# Questions at the AdhR interface: a nanobody, round by round

The target is the HTH-type transcriptional regulator AdhR, from bacteria.

Target sequence: MSKSYSIGEVATMTKLSIPTIRYYDKEGLIPELKKDASGARCFDDQNLGALEMIECLKTAGMSIKDIKTFMQWNLEGDTTLKKRRDFFDQLHVTVLAQMAAYNEPR

Starting nanobody, numbered sequentially: EVQLVESGGGLVQPGGSLRLSCAASGRTDSIDEMGWFRQAPGQEREFVALISFDDNDPDYSDSAKGRFTISRDNAKNTVYLQMNSLKPEDTGVYFCAASSSDSPLLYYWGQGTQVTVSS

The two are predicted to dock like this:
Amino acid sequence: MSKSYSIGEVATMTKLSIPTIRYYDKEGLIPELKKDASGARCFDDQNLGALEMIECLKTAGMSIKDIKTFMQWNLEGDTTLKKRRDFFDQLHVTVLAQMAAYNEPR
Amino acid sequence: EVQLVESGGGLVQPGGSLRLSCAASGRTDSIDEMGWFRQAPGQEREFVALISFDDNDPDYSDSAKGRFTISRDNAKNTVYLQMNSLKPEDTGVYFCAASSSDSPLLYYWGQGTQVTVSS
């Protein structure tokens, strides 16, 4: 039995604002998000996972453009596994560099 | 600044209908979305419906979909909420909200209009 959530429920569950969730969708970051007959967005568990991933990547310092690229590779499955791993490895290095810079004397 | 003025609230019996209007003024050229939230006494403000200005892309809460319809007049900075099949649970103050391209994660709020559904 698949679950479906309204955008209001998703906002409560994720602690994201509704404009933020709509923005992520309009930027193409939430793959395969469906709408019902009334035009309301219907989120499944896979869509919730995508939102959590987007927030994780954003917190790690990724631009919206790079997040979009990563989410698209994720949809393509195993053919992009190495690309996703390499991209994440580079992001980790960037985050460590930013943390080191933050701690430097000014 | 954006100023929002709601109208159309009132008292209605269960099963009835109301149509809310919200007119925007000020820096309206930067508005991305407008819509409606509602608040019952002692409750947090909750989402009802939104519509985007560039493509009229709506969204609804689970309680609103199928009963409420959000629309806008493309020639005016006005949004409407047609509320049908009203229930006592729909009672509350309905606030118009707008987001802008300057701060797309922030809402401007109206003063609210009371909707009361009572037998």

Every structure and every binding outcome here is predicted in silico; none is measured.

## CDR2 across the helix and strands

Q: Does D59->E confer improved recognition of the target?

A: No, recognition is predicted to worsen against the reference, which is still the starting design. In CDR2, the binder's D59 packs on the target's I7 and R41, forms salt bridges with R22 and R41, and hydrogen-bonds to R41's backbone. The model gives E59 no reliable placement, so its contacts are unknown. Glutamate keeps the charge but is longer, so the likely problem is fit. D59 stays.

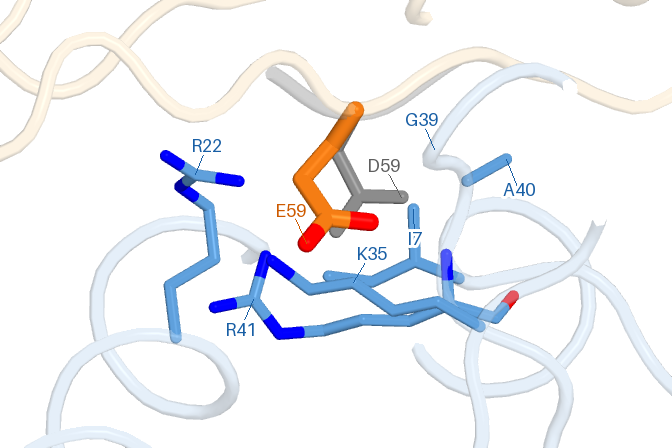
Close-up of D59->E laid onto the earlier design's pose, with the old side chain gray, the new one orange and target residues, including I7, R22 and R41, blue. These views use one predicted model apiece and draw its polar contacts as dashes; a bond that most other predictions lack is treated as absent in the text.

Q: Describe how the D57->W variant binds the target compared with the running best.

A: It is predicted to bind about as the reference does. The binder's D57, also in CDR2, forms salt bridges with the target's K26, K35 and R41, and its backbone hydrogen-bonds to R22. W57 gives these up, packs on K35 and R41 instead, and hydrogen-bonds to G39's backbone. Nearby, the binder's D32 gains a salt bridge with K26 while D55 loses one. Broad aromatic packing probably makes up for the lost charge. The reference doesn't change.

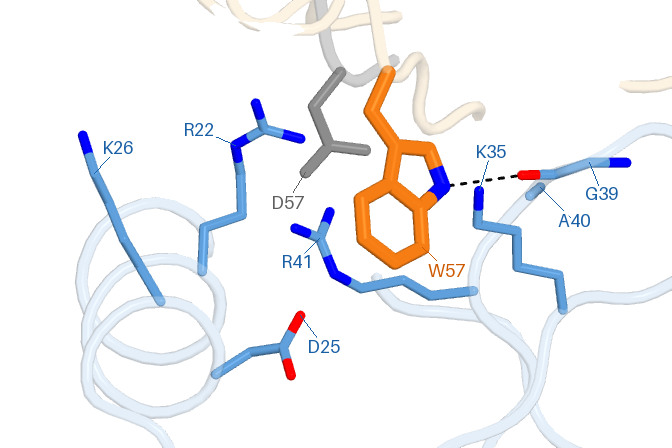
Close-up of D57->W, with target residues including R22, K26, K35, G39 and R41.

Q: Would you please tell me where the E33->P/D57->S variant stands relative to the running best in terms of binding the target?

A: Behind the reference, by prediction. The binder's E33, in CDR1, packs on the target's R22 and forms a salt bridge with it, while D57 faces its three basic partners. Neither P33 nor S57 can be placed with confidence. Both mutations remove a negative charge opposite basic residues, a plausible reason for the loss, but made together they can't be judged separately. Neither is carried forward.

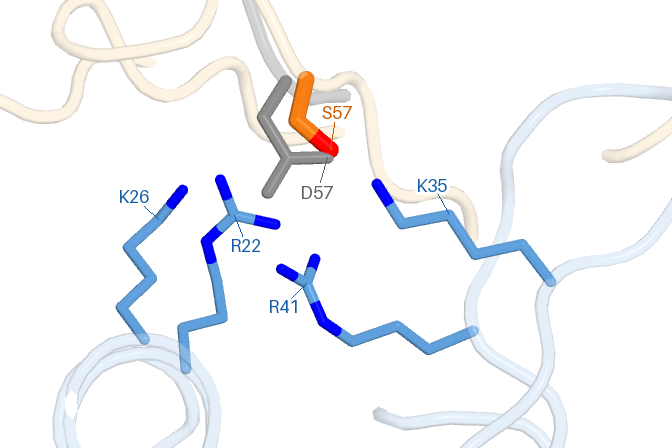
Close-up of D57->S laid onto the earlier design's pose, with the target's R22, K26, K35 and R41.

Q: Would you keep the D59->Y variant or drop it?

A: Drop it; binding is predicted to suffer. We are back at the residue that bridges the target's R22 and R41. Tyrosine can pack and hydrogen-bond, but it has no negative charge to offer two arginines, and it is much larger than aspartate. Either could be the cause, and with no trustworthy pose for Y59 the model can't say which. The reference keeps D59.

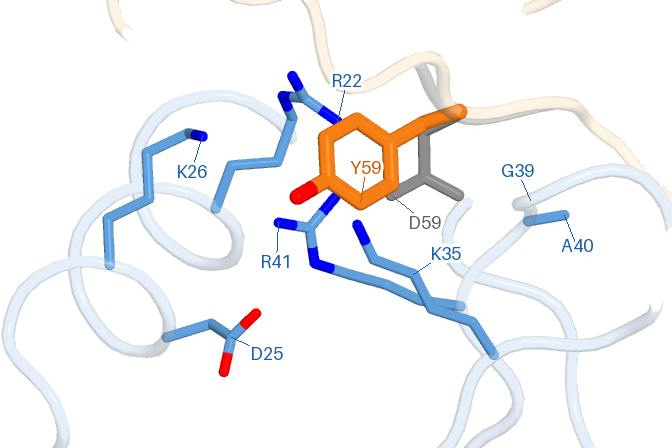
Close-up of D59->Y laid onto the earlier design's pose, with target residues including R22, K26, G39 and R41.

Q: Does D57->E confer improved recognition of the target?

A: No, recognition is predicted to worsen. This is the gentlest change one could ask of D57: the same charge on a longer side chain, still opposite the target's K26, K35 and R41. E57 nonetheless has no dependable pose. Negative charge alone is evidently not enough here, and the extra length is the likely trouble. D57 stays.

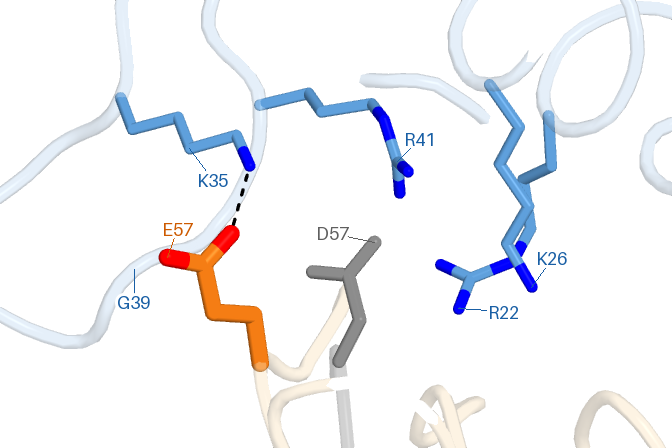
Close-up of D57->E, with the target's R22, K26, K35, G39 and R41.

Q: Describe how the I51->Y variant binds the target compared with the running best.

A: It is predicted to bind more weakly than the reference. The binder's I51 sits early in CDR2 and only grazes the target's R22, so there is little direct contact to lose. Y51 has no settled position in the model, and the contacts don't explain the result. Tyrosine's greater bulk may disturb the loop, but that is only an inference. I51 remains.

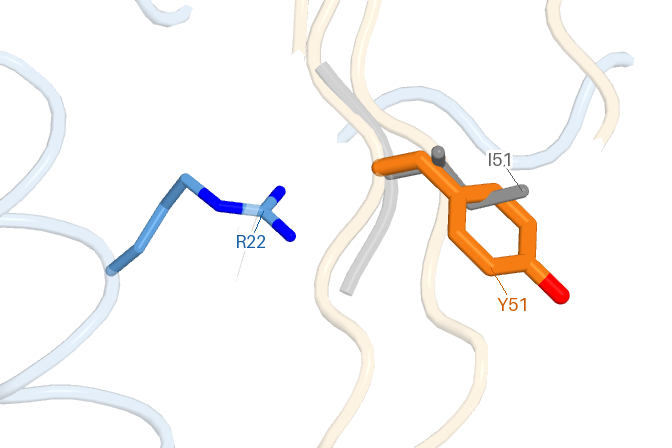
Close-up of I51->Y laid onto the earlier design's pose, with the target's R22.

Q: Would you please tell me where the D59->G variant stands relative to the running best in terms of binding the target?

A: Behind the reference, by prediction. Glycine has no side chain, so it cannot form the salt bridges that D59 makes with the target's R22 and R41, nor its side-chain hydrogen bond to R41's backbone. That loss probably accounts for the result, although the model offers no firm pose for G59. The mutation is set aside.

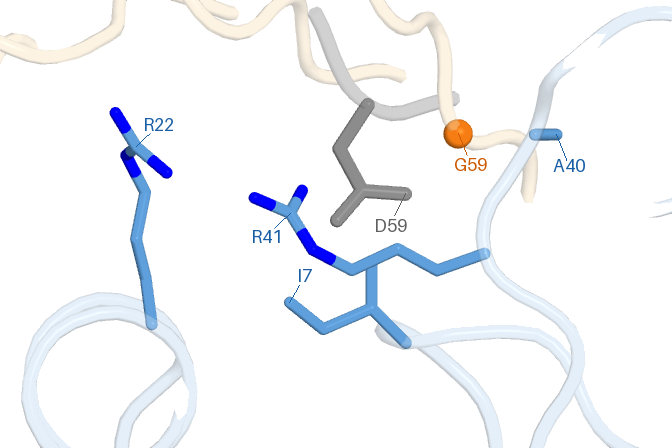
Close-up of D59->G, with the target's I7, R22, A40 and R41.

Q: Would you keep the D59->W variant or drop it?

A: Drop it; binding is predicted to suffer. Remember that tryptophan holds its own at position 57. At 59 it would have to replace an acid that reaches both R22 and R41 on the target, and it brings bulk without charge. Where W59 settles is uncertain, so the cause is inferred: large and neutral looks wrong for this spot. D59 stays in the reference.

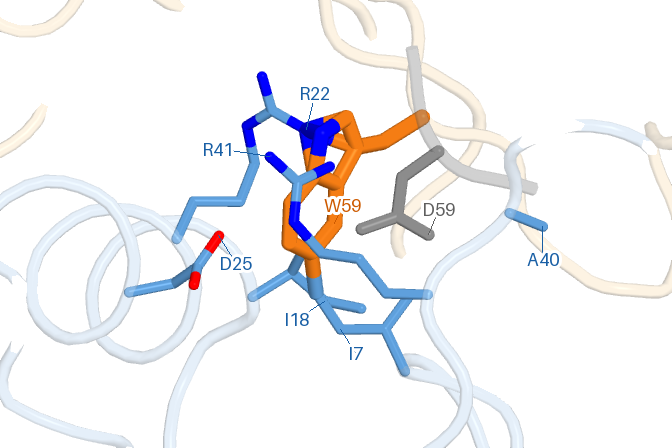
Close-up of D59->W, with target residues including I7, I18, R22 and R41.

## CDR3 and CDR2 side by side

Q: Does P104->T confer improved recognition of the target?

A: No, recognition is predicted to worsen. The binder's P104 lies in CDR3 and just brushes the target's P19. Threonine is more polar, which may suit a proline neighbor less well, but T104 has no pose we can rely on, and so slight a contact doesn't explain the drop. P104 stays for now.

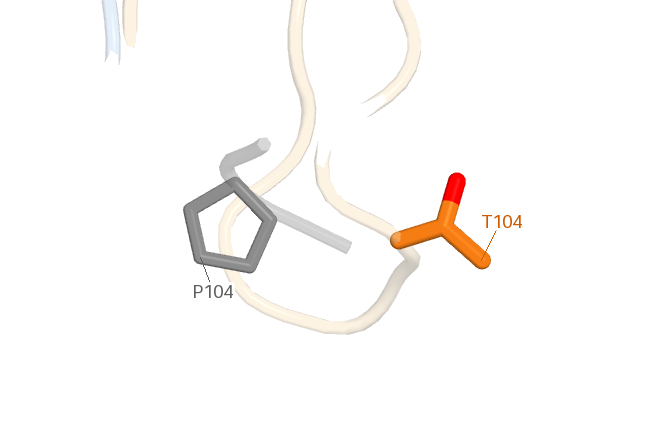
Close-up of P104->T laid onto the earlier design's pose, with no target residue close enough to be drawn.

Q: Describe how the D57->N variant binds the target compared with the running best.

A: It is predicted to bind more weakly than the reference. Asparagine is nearly the size of aspartate but neutral, so it cannot form the salt bridges D57 makes with the target's K26, K35 and R41. Tryptophan is neutral too, yet it draws level by packing broadly; asparagine probably has too little surface to do the same. N57 itself is not confidently placed. The reference keeps D57.

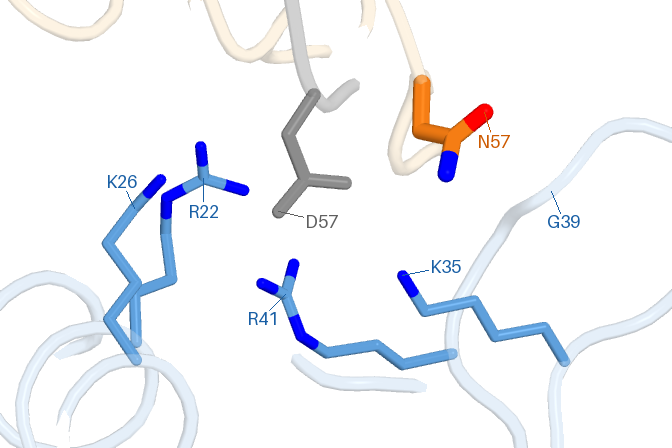
Close-up of D57->N, with the target's R22, K26, K35, G39 and R41.

## CDR1 and its CDR2 neighbor

Q: Would you please tell me where the D32->Y variant stands relative to the running best in terms of binding the target?

A: Ahead of the reference, by prediction. In CDR1, the binder's D32 has no steady contact with the target, whereas Y32 packs on the target's Y23. The binder's L105 now packs on P19 and Y23 as well, while F47 and D59 both lose their packing on I7. An aromatic ring meeting another is a reasonable explanation for the gain. D32->Y is carried forward.

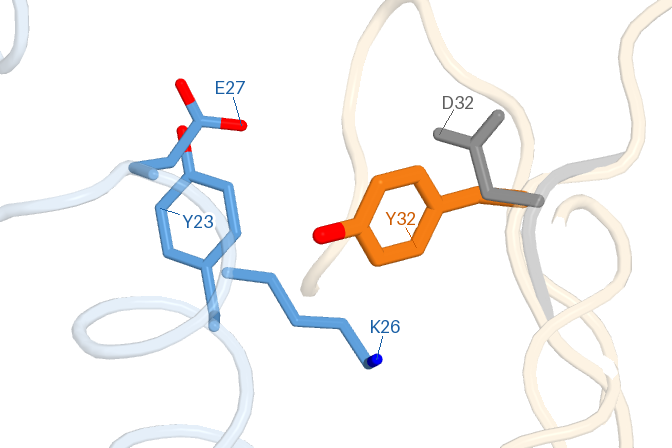
Close-up of D32->Y, with the old binder laid onto the new pose and the target's Y23, K26 and E27.

Q: Would you keep the I51->L variant or drop it?

A: Drop it; binding is predicted to suffer badly. Leucine matches isoleucine in size and greasiness and differs only in shape, yet the predicted fall is large. I51 hardly meets the target's R22, and L51 has no clear pose, so the contacts don't account for it. The loop may depend on isoleucine's particular shape. I51 stays.

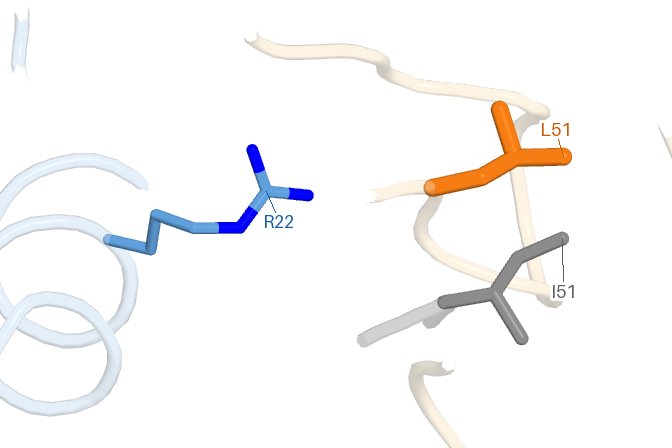
Close-up of I51->L, with the target's R22.

Q: Does E33->D confer improved recognition of the target?

A: Yes, recognition is predicted to improve. The binder's E33 has a salt bridge with the target's R22; the shorter D33 keeps it and adds one with K26. Beside it, Y32 now packs on K26 and hydrogen-bonds to E27, though the binder's D55 gives up its own salt bridge with K26. One acid serving two basic residues probably helps. E33->D joins the reference.

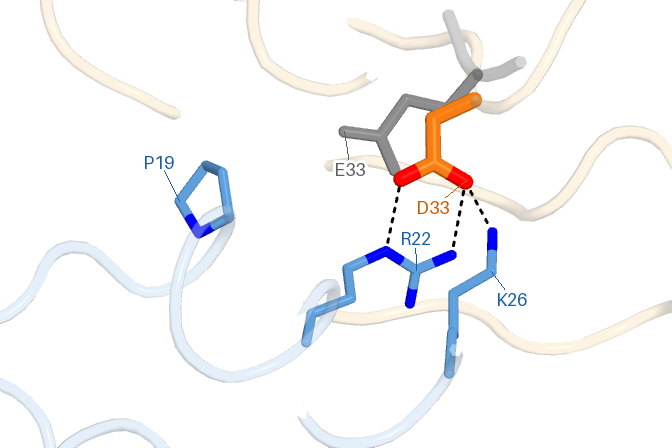
Close-up of E33->D, with the target's P19, R22 and K26.

## CDR3 at the start of the helix

Q: Describe how the N56->D/P104->L variant binds the target compared with the running best.

A: It is predicted to bind more tightly than the reference. In CDR2, position 56 has no steady target contact before or after. In CDR3, P104 packs on the target's Y23, while L104 packs on P19, T20 and Y23, and its backbone hydrogen-bonds to S17. The whole pose shifts: D33 packs on R22 but loses its salt bridge with K26, and Y32 lets go of K26 and E27. Leucine's larger greasy surface is a likely contributor, but the two mutations are never separated. Both are carried forward.

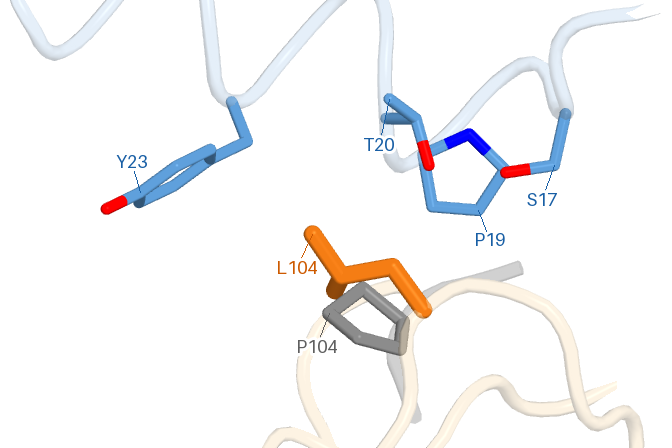
Close-up of P104->L, with the old binder laid onto the new pose and the target's S17, P19, T20 and Y23.

Q: Would you please tell me where the L105->D variant stands relative to the running best in terms of binding the target?

A: Ahead of the reference, by prediction. Since the pose shifted, the binder's L105 does no more than skim the target's S17 and T20, and D105 does the same. The contacts therefore don't explain the gain. One possibility is that a charged side chain is more at ease than a greasy one beside polar neighbors. L105->D is carried forward.

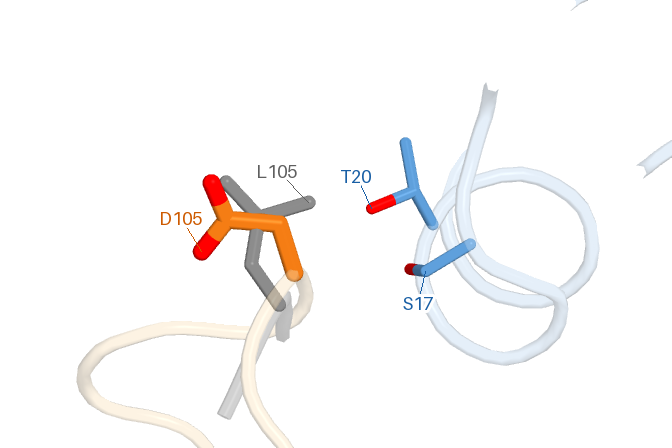
Close-up of L105->D, with the target's S17 and T20.

## CDR2 and CDR3 around R22 and P19

Q: Would you keep the S52->A variant or drop it?

A: Either way; binding isn't predicted to shift appreciably. The binder's S52, in CDR2, hydrogen-bonds to the target's R22 and K26. Alanine cannot, and merely grazes both. Those hydrogen bonds probably add little while stronger charged contacts sit nearby. The reference keeps S52.

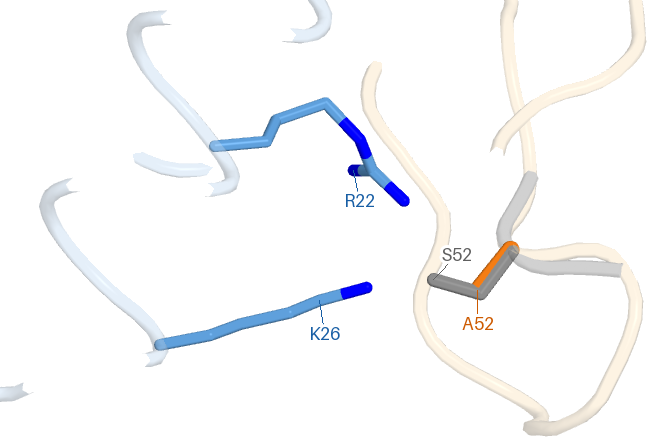
Close-up of S52->A, with the target's R22 and K26.

Q: Does S52->W confer improved recognition of the target?

A: No, recognition is predicted to worsen. W52 gains plenty, packing on the target's I18, P19 and R22. But the binder's D33 loses its packing on P19 and R22, along with its salt bridge to R22. The binder's D54 picks up a salt bridge with R22, evidently without making up the difference. Tryptophan's bulk probably crowds out D33. S52 stays.

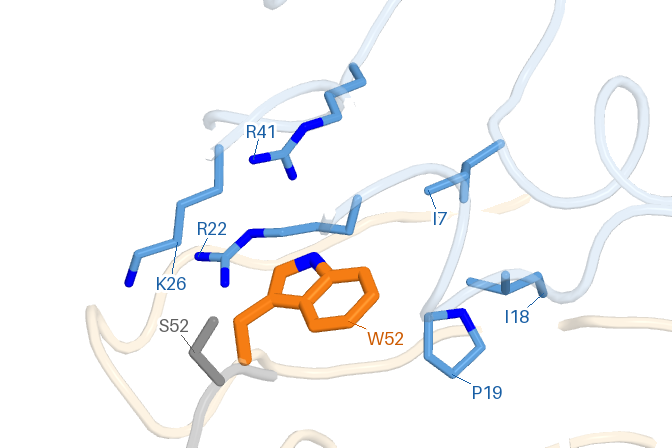
Close-up of S52->W, with target residues including I18, P19, R22 and K26.

Q: Describe how the Y107->Q variant binds the target compared with the running best.

A: It is predicted to bind about as the reference does. In CDR3, the binder's Y107 packs on the target's P19; Q107 has no steady contact. The neighboring L106 packs on P19 instead, which may be why nothing is lost overall. The reference keeps Y107.

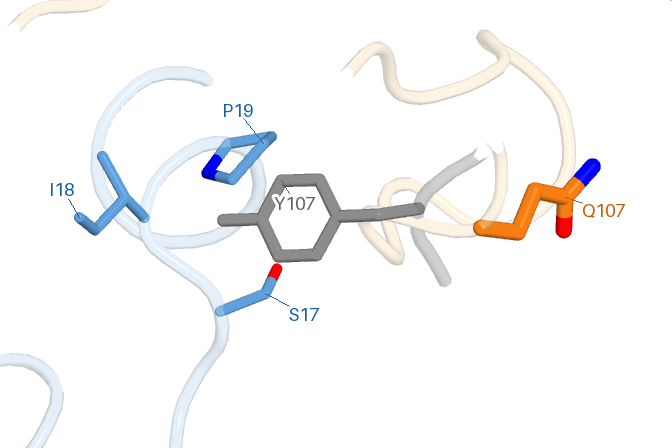
Close-up of Y107->Q, with the target's S17, I18 and P19.

Q: Would you please tell me where the P58->K/D59->N variant stands relative to the running best in terms of binding the target?

A: Far behind the reference, by prediction. P58 lightly touches the target around R22 and R41; K58 has no steady contact. N59 still packs on I7 and hydrogen-bonds to R41, but the salt bridges with R22 and R41 are gone. Adding a positive charge and removing a negative one near two arginines is a likely cause, though the pair can't be divided. Both mutations are dropped.

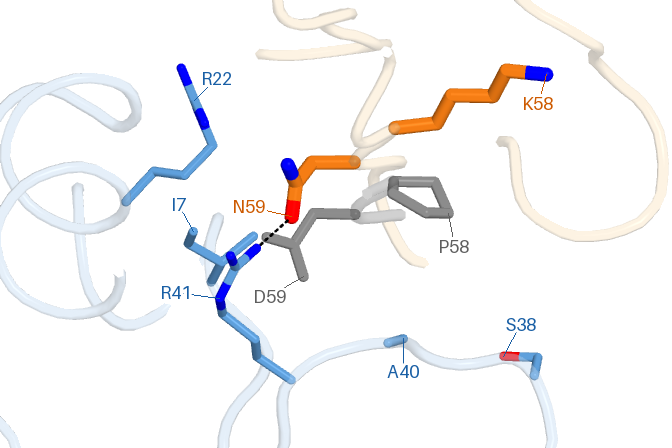
Close-up of D59->N/P58->K, with the target's I7, R22, S38, A40 and R41.

## What AdhR wants from a binder

The best design is the reference set by L105->D, carrying D32->Y, E33->D, N56->D, P104->L and L105->D. It is predicted to bind far better than the start, with moderate confidence in its interface.

Final nanobody: EVQLVESGGGLVQPGGSLRLSCAASGRTDSIYDMGWFRQAPGQEREFVALISFDDDDPDYSDSAKGRFTISRDNAKNTVYLQMNSLKPEDTGVYFCAASSSDSLDLYYWGQGTQVTVSS

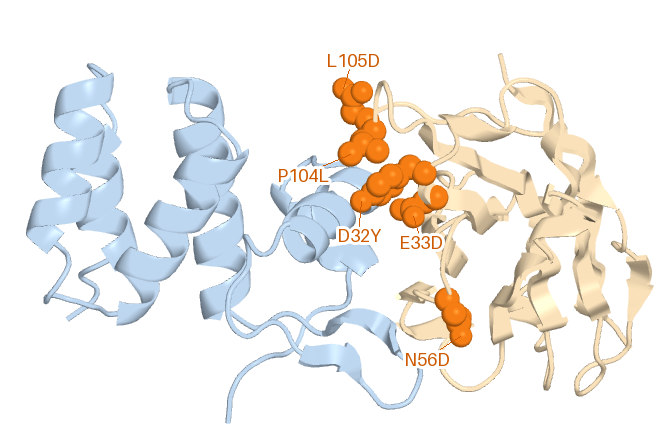
The whole final complex, with the target pale blue, the binder pale orange and the side chains that differ from the start shown as orange spheres.

What do the predictions favor? First, short acids facing the target's basic patch. Position 59 wants aspartate, opposite R22 and R41: glutamate, tyrosine, glycine and tryptophan all fare worse there, and so does asparagine when paired with P58->K. Position 57 also favors aspartate, opposite K26, K35 and R41, though tryptophan matches it; avoid glutamate and asparagine. At 33, aspartate beats glutamate and answers R22.

Next, greasy and aromatic contacts with the helix. Tyrosine at 32 suits the target's Y23. Leucine at 104 covers P19, T20 and Y23, although its benefit is tested only alongside N56->D, and threonine does poorly in its place. F47 and L50 pack on the same side of the target, around I7, I18 and P19, but no round tests them.

Finally, keep isoleucine at 51 and avoid bulk at 52, where tryptophan costs D33 its contacts. Serine and alanine look interchangeable at 52, as do tyrosine and glutamine at 107. Aspartate is favored over leucine at 105, for reasons the contacts leave open.